# Tuning a minibinder against a MarR family regulator

The target is a transcriptional regulator of the MarR family.

Target sequence: MTKENSPCNFEECGFNYTLALINGKYKMSILYCLFRYEIVRYNELKRFLSSISFKTLTNTLRELENDGLIIRKEYAQIPPKVEYSLSKRGQSLIPILQAMSKWSKKDKKGKKCLN

Starting binder: MSEYAEALRAIVEMASSKDEDERYQAKFLMGDLLDMIAEAKGISREEALNLVKEMLKELVAMGDPGNPDEKKAVEVARKYLGQ

Computed backbone of the complex, before any changes:
């Protein structure tokens, strides 16, 4: 339905479906960090995203886990620790994020490659 | 150390949350805070634990724990440290 007398349902459009899944100040950055470093502890994520609050980071990670984009692995120690990695679904989004990184190289105003 | 104070206040607040998932996550945040402190200061995790315990005491002593739930949350946060 592309006619002007019917509003577009952005939630149902493929682009907006993907956008709603990863939209947010930190979700894409977290996914990209997990792509680059494979297994990342909570404190490493906090260091990479130094402006994020602990509550926001924790809630964002919960959302990513609930959406099946990341895997949370707990370790029994005192106090316990947790590590994060990409799920298969989360890995499937990486080509999109790599395209963002590639675009920045062509634009020459973005950062060089992330290490 | 305002960065660590912010983190500790967040942990205390989450520990008293009505949301069971937030309460559960608070203990992992405490563990990660210890790792952050230990790495940043080049000390053992046990030494970082002692620092966090002192910061919790300061939160109670200085603080505005006028909210009784906050005092309870600080006590719960101390339990995350292995009592």
């Amino acid at each position: 339905m592309t006619k002007e007398n019917s509003p577009c349902n952005f939630e149902e459009c493929g682009f907006n479906y993907t956008l709603a899944l990863i939209n947010g100040k930190y979700k894409m950055s977290i996914l990209y960090c997990l792509f680059r470093y494979e297994i990342v502890r909570y404190n490493e994520l906090k260091r990479f995203l130094s402006s994020i609050s602990f509550k926001t980071l924790t809630n964002t990670l919960r959302e990513l886990e609930n959406d099946g984009l990341i895997i949370r692995k707990e370790y029994a120690q005192i106090p316990p620790k947790v590590e994060y990695s990409l799920s298969k679904r989360g890995q499937s989004l990486i080509p999109i994020l790599q395209a963002m990184s590639k675009w920045s190289k062509k634009d020459k105003k973005g950062k060089k490659c992330l290490n | 150390m305002s960065e660590y104070a912010e983190a500790l206040r967040a942990i205390v607040e989450m520990a008293s949350s009505k949301d069971e998932d937030e309460r559960y996550q608070a203990k992992f945040l405490m563990g990660d805070l210890l790792d952050m402190i230990a790495e940043a200061k080049g000390i053992s995790r046990e030494e970082a634990l002692n620092l966090v315990k002192e910061m919790l005491k300061e939160l109670v002593a200085m603080g505005d724990p006028g909210n009784p739930d906050e005092k309870k949350a600080v006590e719960v946060a101390r339990k995350y440290l292995g009592q």

All structures and outcomes here are model predictions, not experimental results.

## 1. Q25M, F28Y and G31D

With Q25M, F28Y and G31D in the binder's second helix, the first candidate scores below the starting design. Neither sequence docks convincingly, so contacts cannot explain the difference. The start remains the parent sequence, the best design so far and the base for the next candidate.

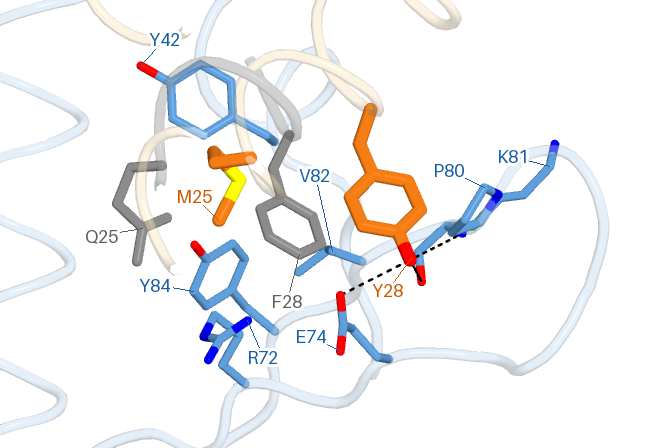
Binder replacements F28Y and Q25M, with old side chains in gray, new ones in orange and target residues including Y42, E74 and V82 in blue. Only one of the repeated predictions is pictured each time, with dashes for its possible hydrogen bonds; the text goes by what most predictions agree on, which may be fewer bonds.

## 2. F28Y

On its own, F28Y also underperforms in silico. Adding a hydroxyl to this ring is enough to hurt, though there is no reliable pose to show why.

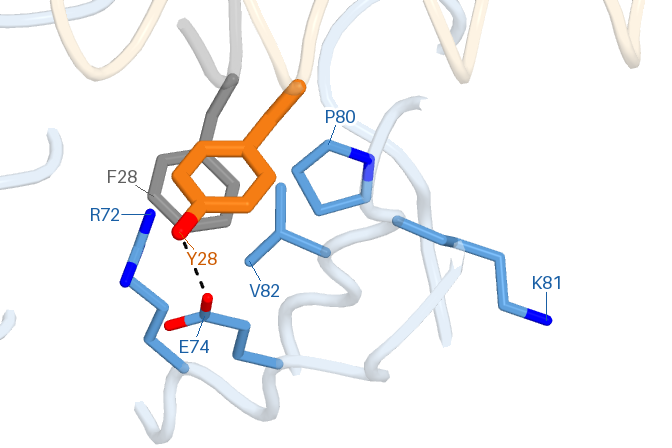
F28Y with target R72, E74, P80, K81 and V82.

## 3. E13F, D32K and Y80L

Combining E13F, D32K and Y80L, in binder helices 1, 2 and 4, gives a candidate that scores below the parent sequence. Its placement is still uncertain, and no single replacement can be blamed.

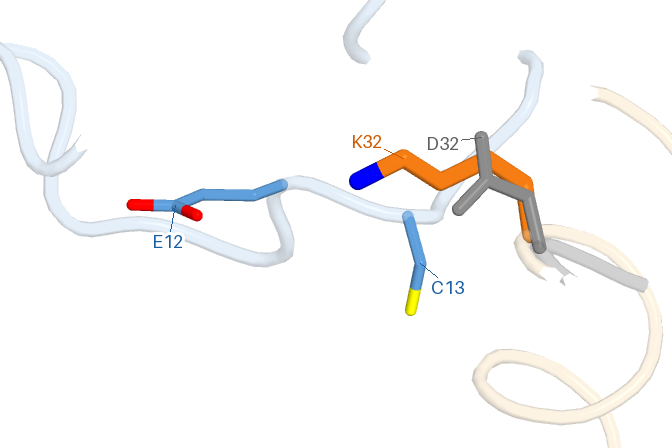
D32K near target E12 and C13, with the old binder laid onto the new pose.

## 4. D21Y, E22A and M36N

The helix 2 replacements D21Y, E22A and M36N outperform the parent sequence by a wide margin in silico, and all three carry forward.

The binder now has a well-defined pose. Its Y21 lies against target T58 and R62, while A22 only grazes target R62 and N36 brushes target N43 and R47. A tyrosine ring offers a broad surface to a threonine methyl and an arginine's long side chain. That makes Y21 a plausible contributor, although this candidate cannot separate the three.

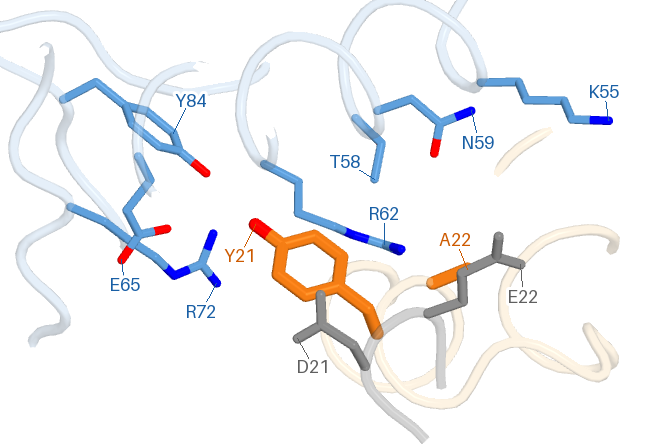
D21Y and E22A among target residues including T58, N59 and R62.

## 5. Q25I and N36D

Together, Q25I and N36D score far below the new parent sequence, and the pose becomes unreliable. Binder Q25 had rested against target Y42 and T58 while hydrogen bonding to target R72 and Y84, bonds an isoleucine side chain cannot make. Their loss may matter, but the new charge at position 36 could too.

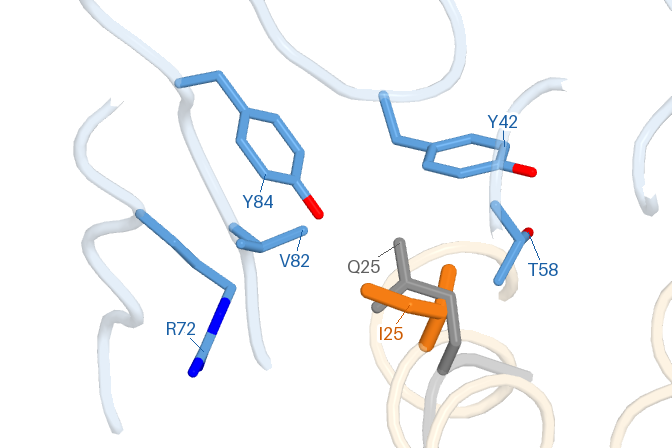
Q25I with target Y42, T58, R72, V82 and Y84.

## 6. L34A

Shortening a helix 2 side chain with L34A gives a binder predicted to bind more tightly, and it becomes the parent sequence.

Leucine sat against target P79, which alanine hardly reaches. However, binder L49 now meets that proline, and binder E3 gains a salt bridge to target R47. Removing bulk may let the surrounding helices settle more comfortably onto the target.

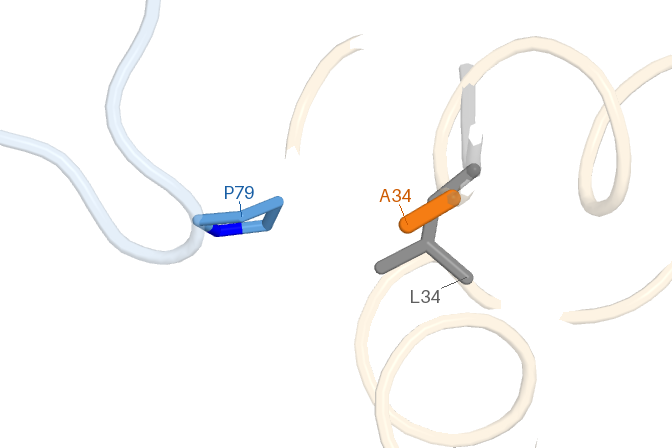
L34A beside target P79.

## 7. A7R

In helix 1, A7R underperforms badly in silico. The arginine keeps alanine's contact with target F54 and adds a hydrogen bond to target N43, while binder M14 reaches target T58. But binder E3 loses its salt bridge to target R47, and binder E6 loses its hold on target K46 and F54. The long, positive side chain probably disturbs its helix more than the new contacts repay.

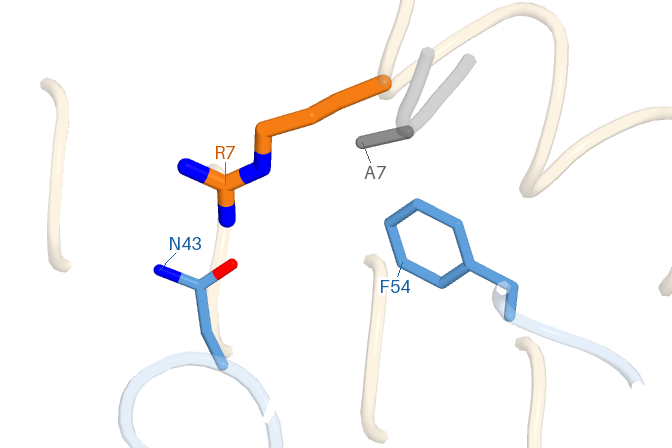
A7R with target N43 and F54.

## 8. Y21Q, Y24K and G31L

A candidate carrying Y21Q, Y24K and G31L is predicted to bind much more weakly, and it has no dependable pose.

Helix 2 gives up two rings: Y21, which covered target T58 and R62, and Y24, which touched and hydrogen bonded to target E74. Leucine also adds bulk where glycine skimmed target R41, P79 and P80. Any of these could contribute.

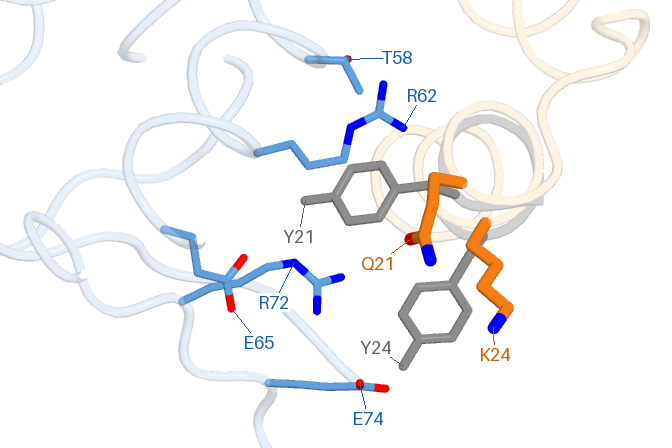
Y21Q and Y24K with target residues including T58, R62 and E74.

## 9. Y21D and R45E

Pairing Y21D with R45E scores far below the parent sequence, again leaving the docking uncertain. Aspartate cannot reproduce the ring's coverage of target T58 and R62. In helix 3, binder R45 had leaned on target P79 and hydrogen bonded to its backbone, a donor role glutamate cannot fill. Both losses are plausible causes.

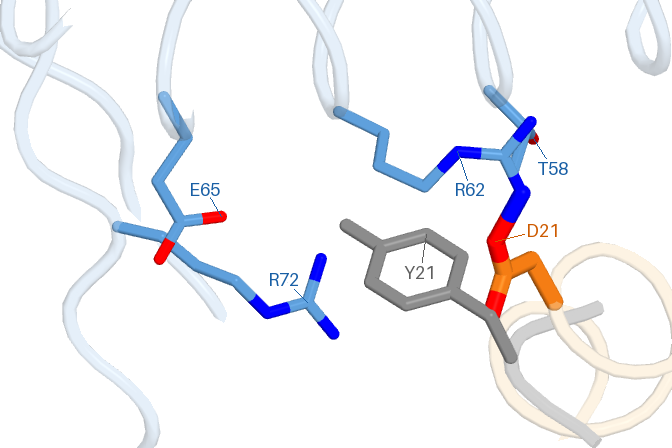
Y21D with target T58, R62, E65 and R72.

## 10. D35T

The single replacement D35T is predicted to bind far more weakly. In helix 2, D35 formed a salt bridge with target R41, whereas neutral threonine makes only glancing contact with R41 and P79. Binder K27 also comes away from target P80. The charge pair appears to be an important anchor.

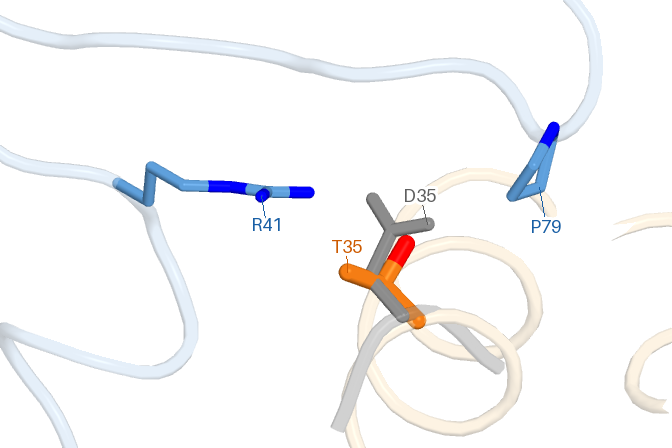
D35T with target R41 and P79.

## 11. Y21E

With Y21E alone, the candidate scores far below the parent sequence. Glutamate stays against target R62 and even forms a salt bridge with it, but loses contact with target T58. Also gone are the links from binder E3 to target R47 and from binder Q25 to target Y84.

This isolates position 21 and suggests that the ring's shape is worth more here than a complementary charge.

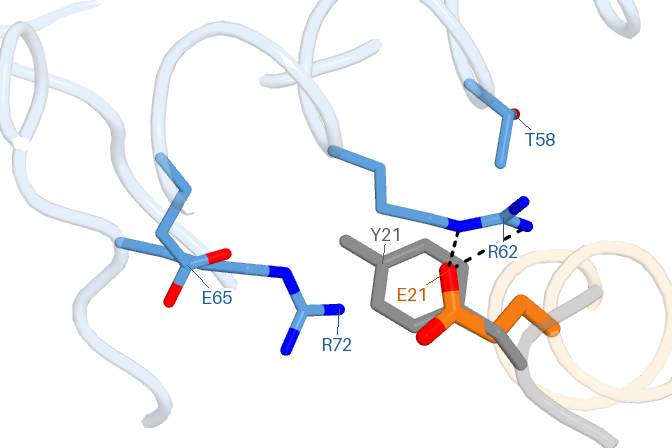
Y21E with target T58, R62, E65 and R72.

## 12. K27R, F28Y and D32R

Making K27R, F28Y and D32R together yields a candidate that greatly underperforms in silico and no longer docks reliably.

In the parent sequence, K27 rests on target P80, and F28 nestles among target E74, P80, K81 and V82. Binder D32 pairs with target R41 and hydrogen bonds to the backbone of target N43. Reversing its charge likely repels R41, but the blame may be shared, since F28Y was unfavorable alone in the starting design.

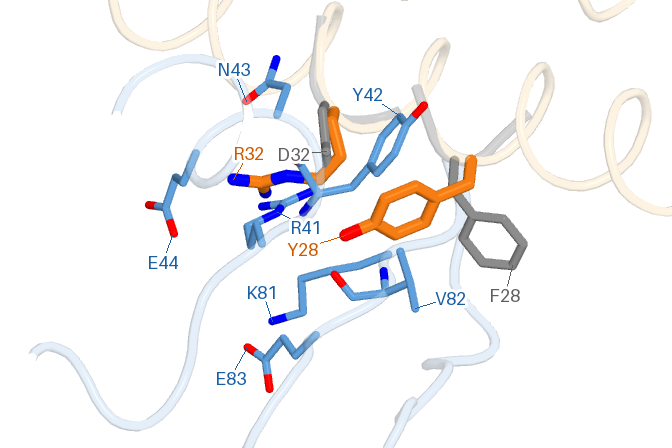
D32R and F28Y laid onto the earlier design's pose, near target residues including R41, N43, K81 and V82.

## 13. Q25L, L29T and N36Y

The helix 2 trio Q25L, L29T and N36Y scores far below the parent sequence. Binder L25 still touches target Y42 and T58 but cannot hydrogen bond to R72 and Y84. The smaller T29 scarcely reaches target Y42 and F54, where leucine fitted closely, and Y36 drops the hydrogen bond to target R47. Binder E3 loses its salt bridge as well.

Binder Y21 and Y24 pick up hydrogen bonds to target Y84 and R72, respectively, apparently without making up the loss.

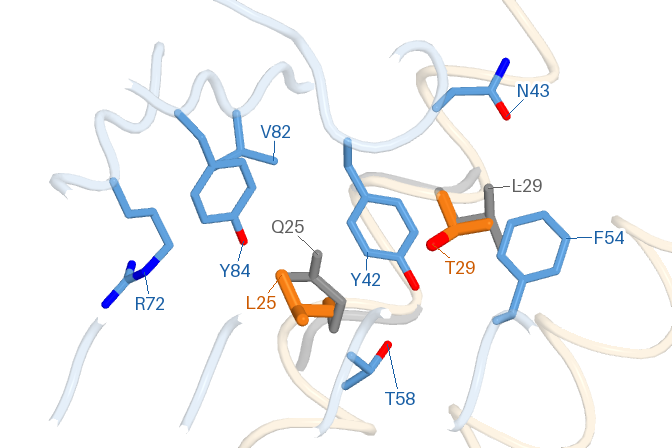
Q25L and L29T with target residues including Y42, F54, R72 and Y84.

## 14. N36K

N36K scores about level with the parent sequence and is not kept. A hydrogen bond to target R47 gives way to two positive charges close together, and binder A7 leaves target F54. New contacts may offset this: binder M14, Y21 and L29 engage target Y42, R72 and N43, respectively. The asparagine's hydrogen bond seems dispensable.

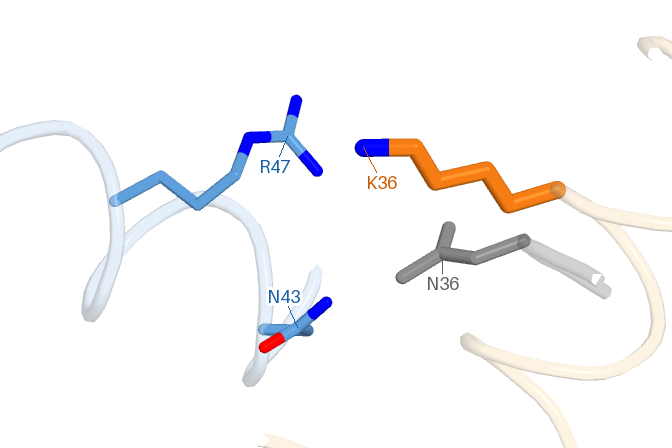
N36K with target N43 and R47.

## 15. E6M and L49Y

The pair E6M and L49Y outperforms the parent sequence in silico, and both are kept.

In helix 3, leucine touched only target P79, while tyrosine spreads across the I78, P79 and P80 loop. Binder A34 also closes onto P79. In helix 1, M6 surrenders a salt bridge to target K46 and most contact with target F54. Aromatic rings stack well on prolines, so Y49 is a tempting explanation, but neither replacement is tested alone.

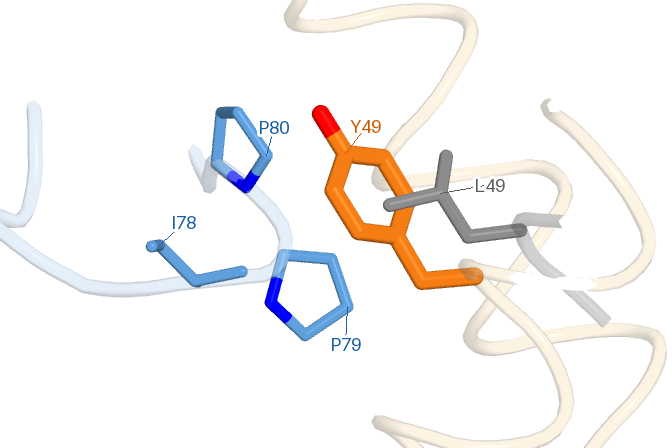
L49Y with target I78, P79 and P80.

## 16. A22E

Restoring the original glutamate with A22E leaves predicted binding essentially unchanged, so the parent sequence keeps alanine. Alanine grazes target R62, and glutamate only skims target K55, T58, N59 and R62. This suggests that E22A contributed little to candidate 4.

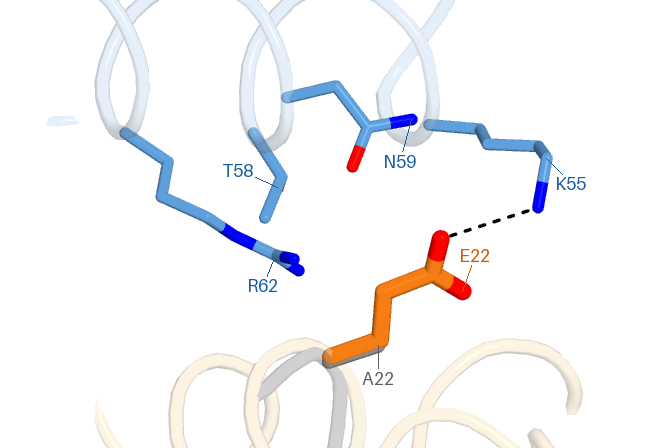
A22E with target K55, T58, N59 and R62.

## What this target wants from a binder

The best design is candidate 15, which carries E6M, D21Y, E22A, L34A, M36N and L49Y. It scores far above the start and has a confidently predicted interface.

Final binder: MSEYAMALRAIVEMASSKDEYARYQAKFLMGDLADNIAEAKGISREEAYNLVKEMLKELVAMGDPGNPDEKKAVEVARKYLGQ

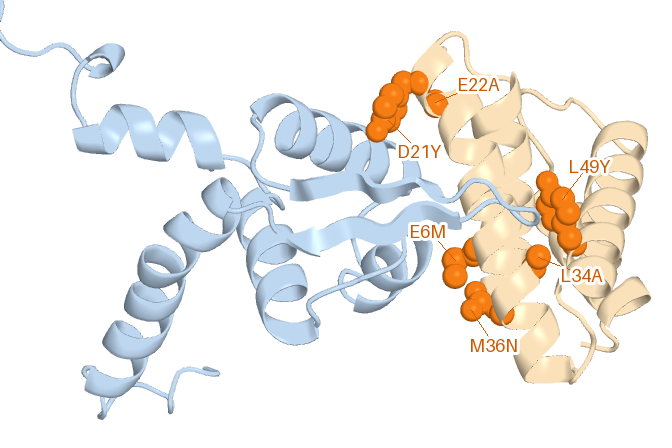
The final complex, with the target in pale blue, the binder in pale orange and side chains that differ from the start as orange spheres.

The predictions favor an interface built on binder helix 2. Single replacements give the clearest guidance: tyrosine at 21 against target T58 and R62, aspartate at 35 opposite target R41, and a small residue at 34 beside target P79.

Contacts and combined replacements more tentatively support hydrogen bonding from Y24 and Q25, nonpolar packing from F28 and L29, and a second acid at 32 facing target R41. From helix 3, R45 and an aromatic residue at 49 cover the target's proline loop. Binder positions 22 and 36 each tolerate at least one quite different side chain.

The predictions disfavor arginine at 7, an acid at 21 and threonine at 35, and probably also tyrosine at 28 and a positive charge at 32. They also caution against judging a replacement by one new hydrogen bond or salt bridge, which can come at the cost of contacts elsewhere.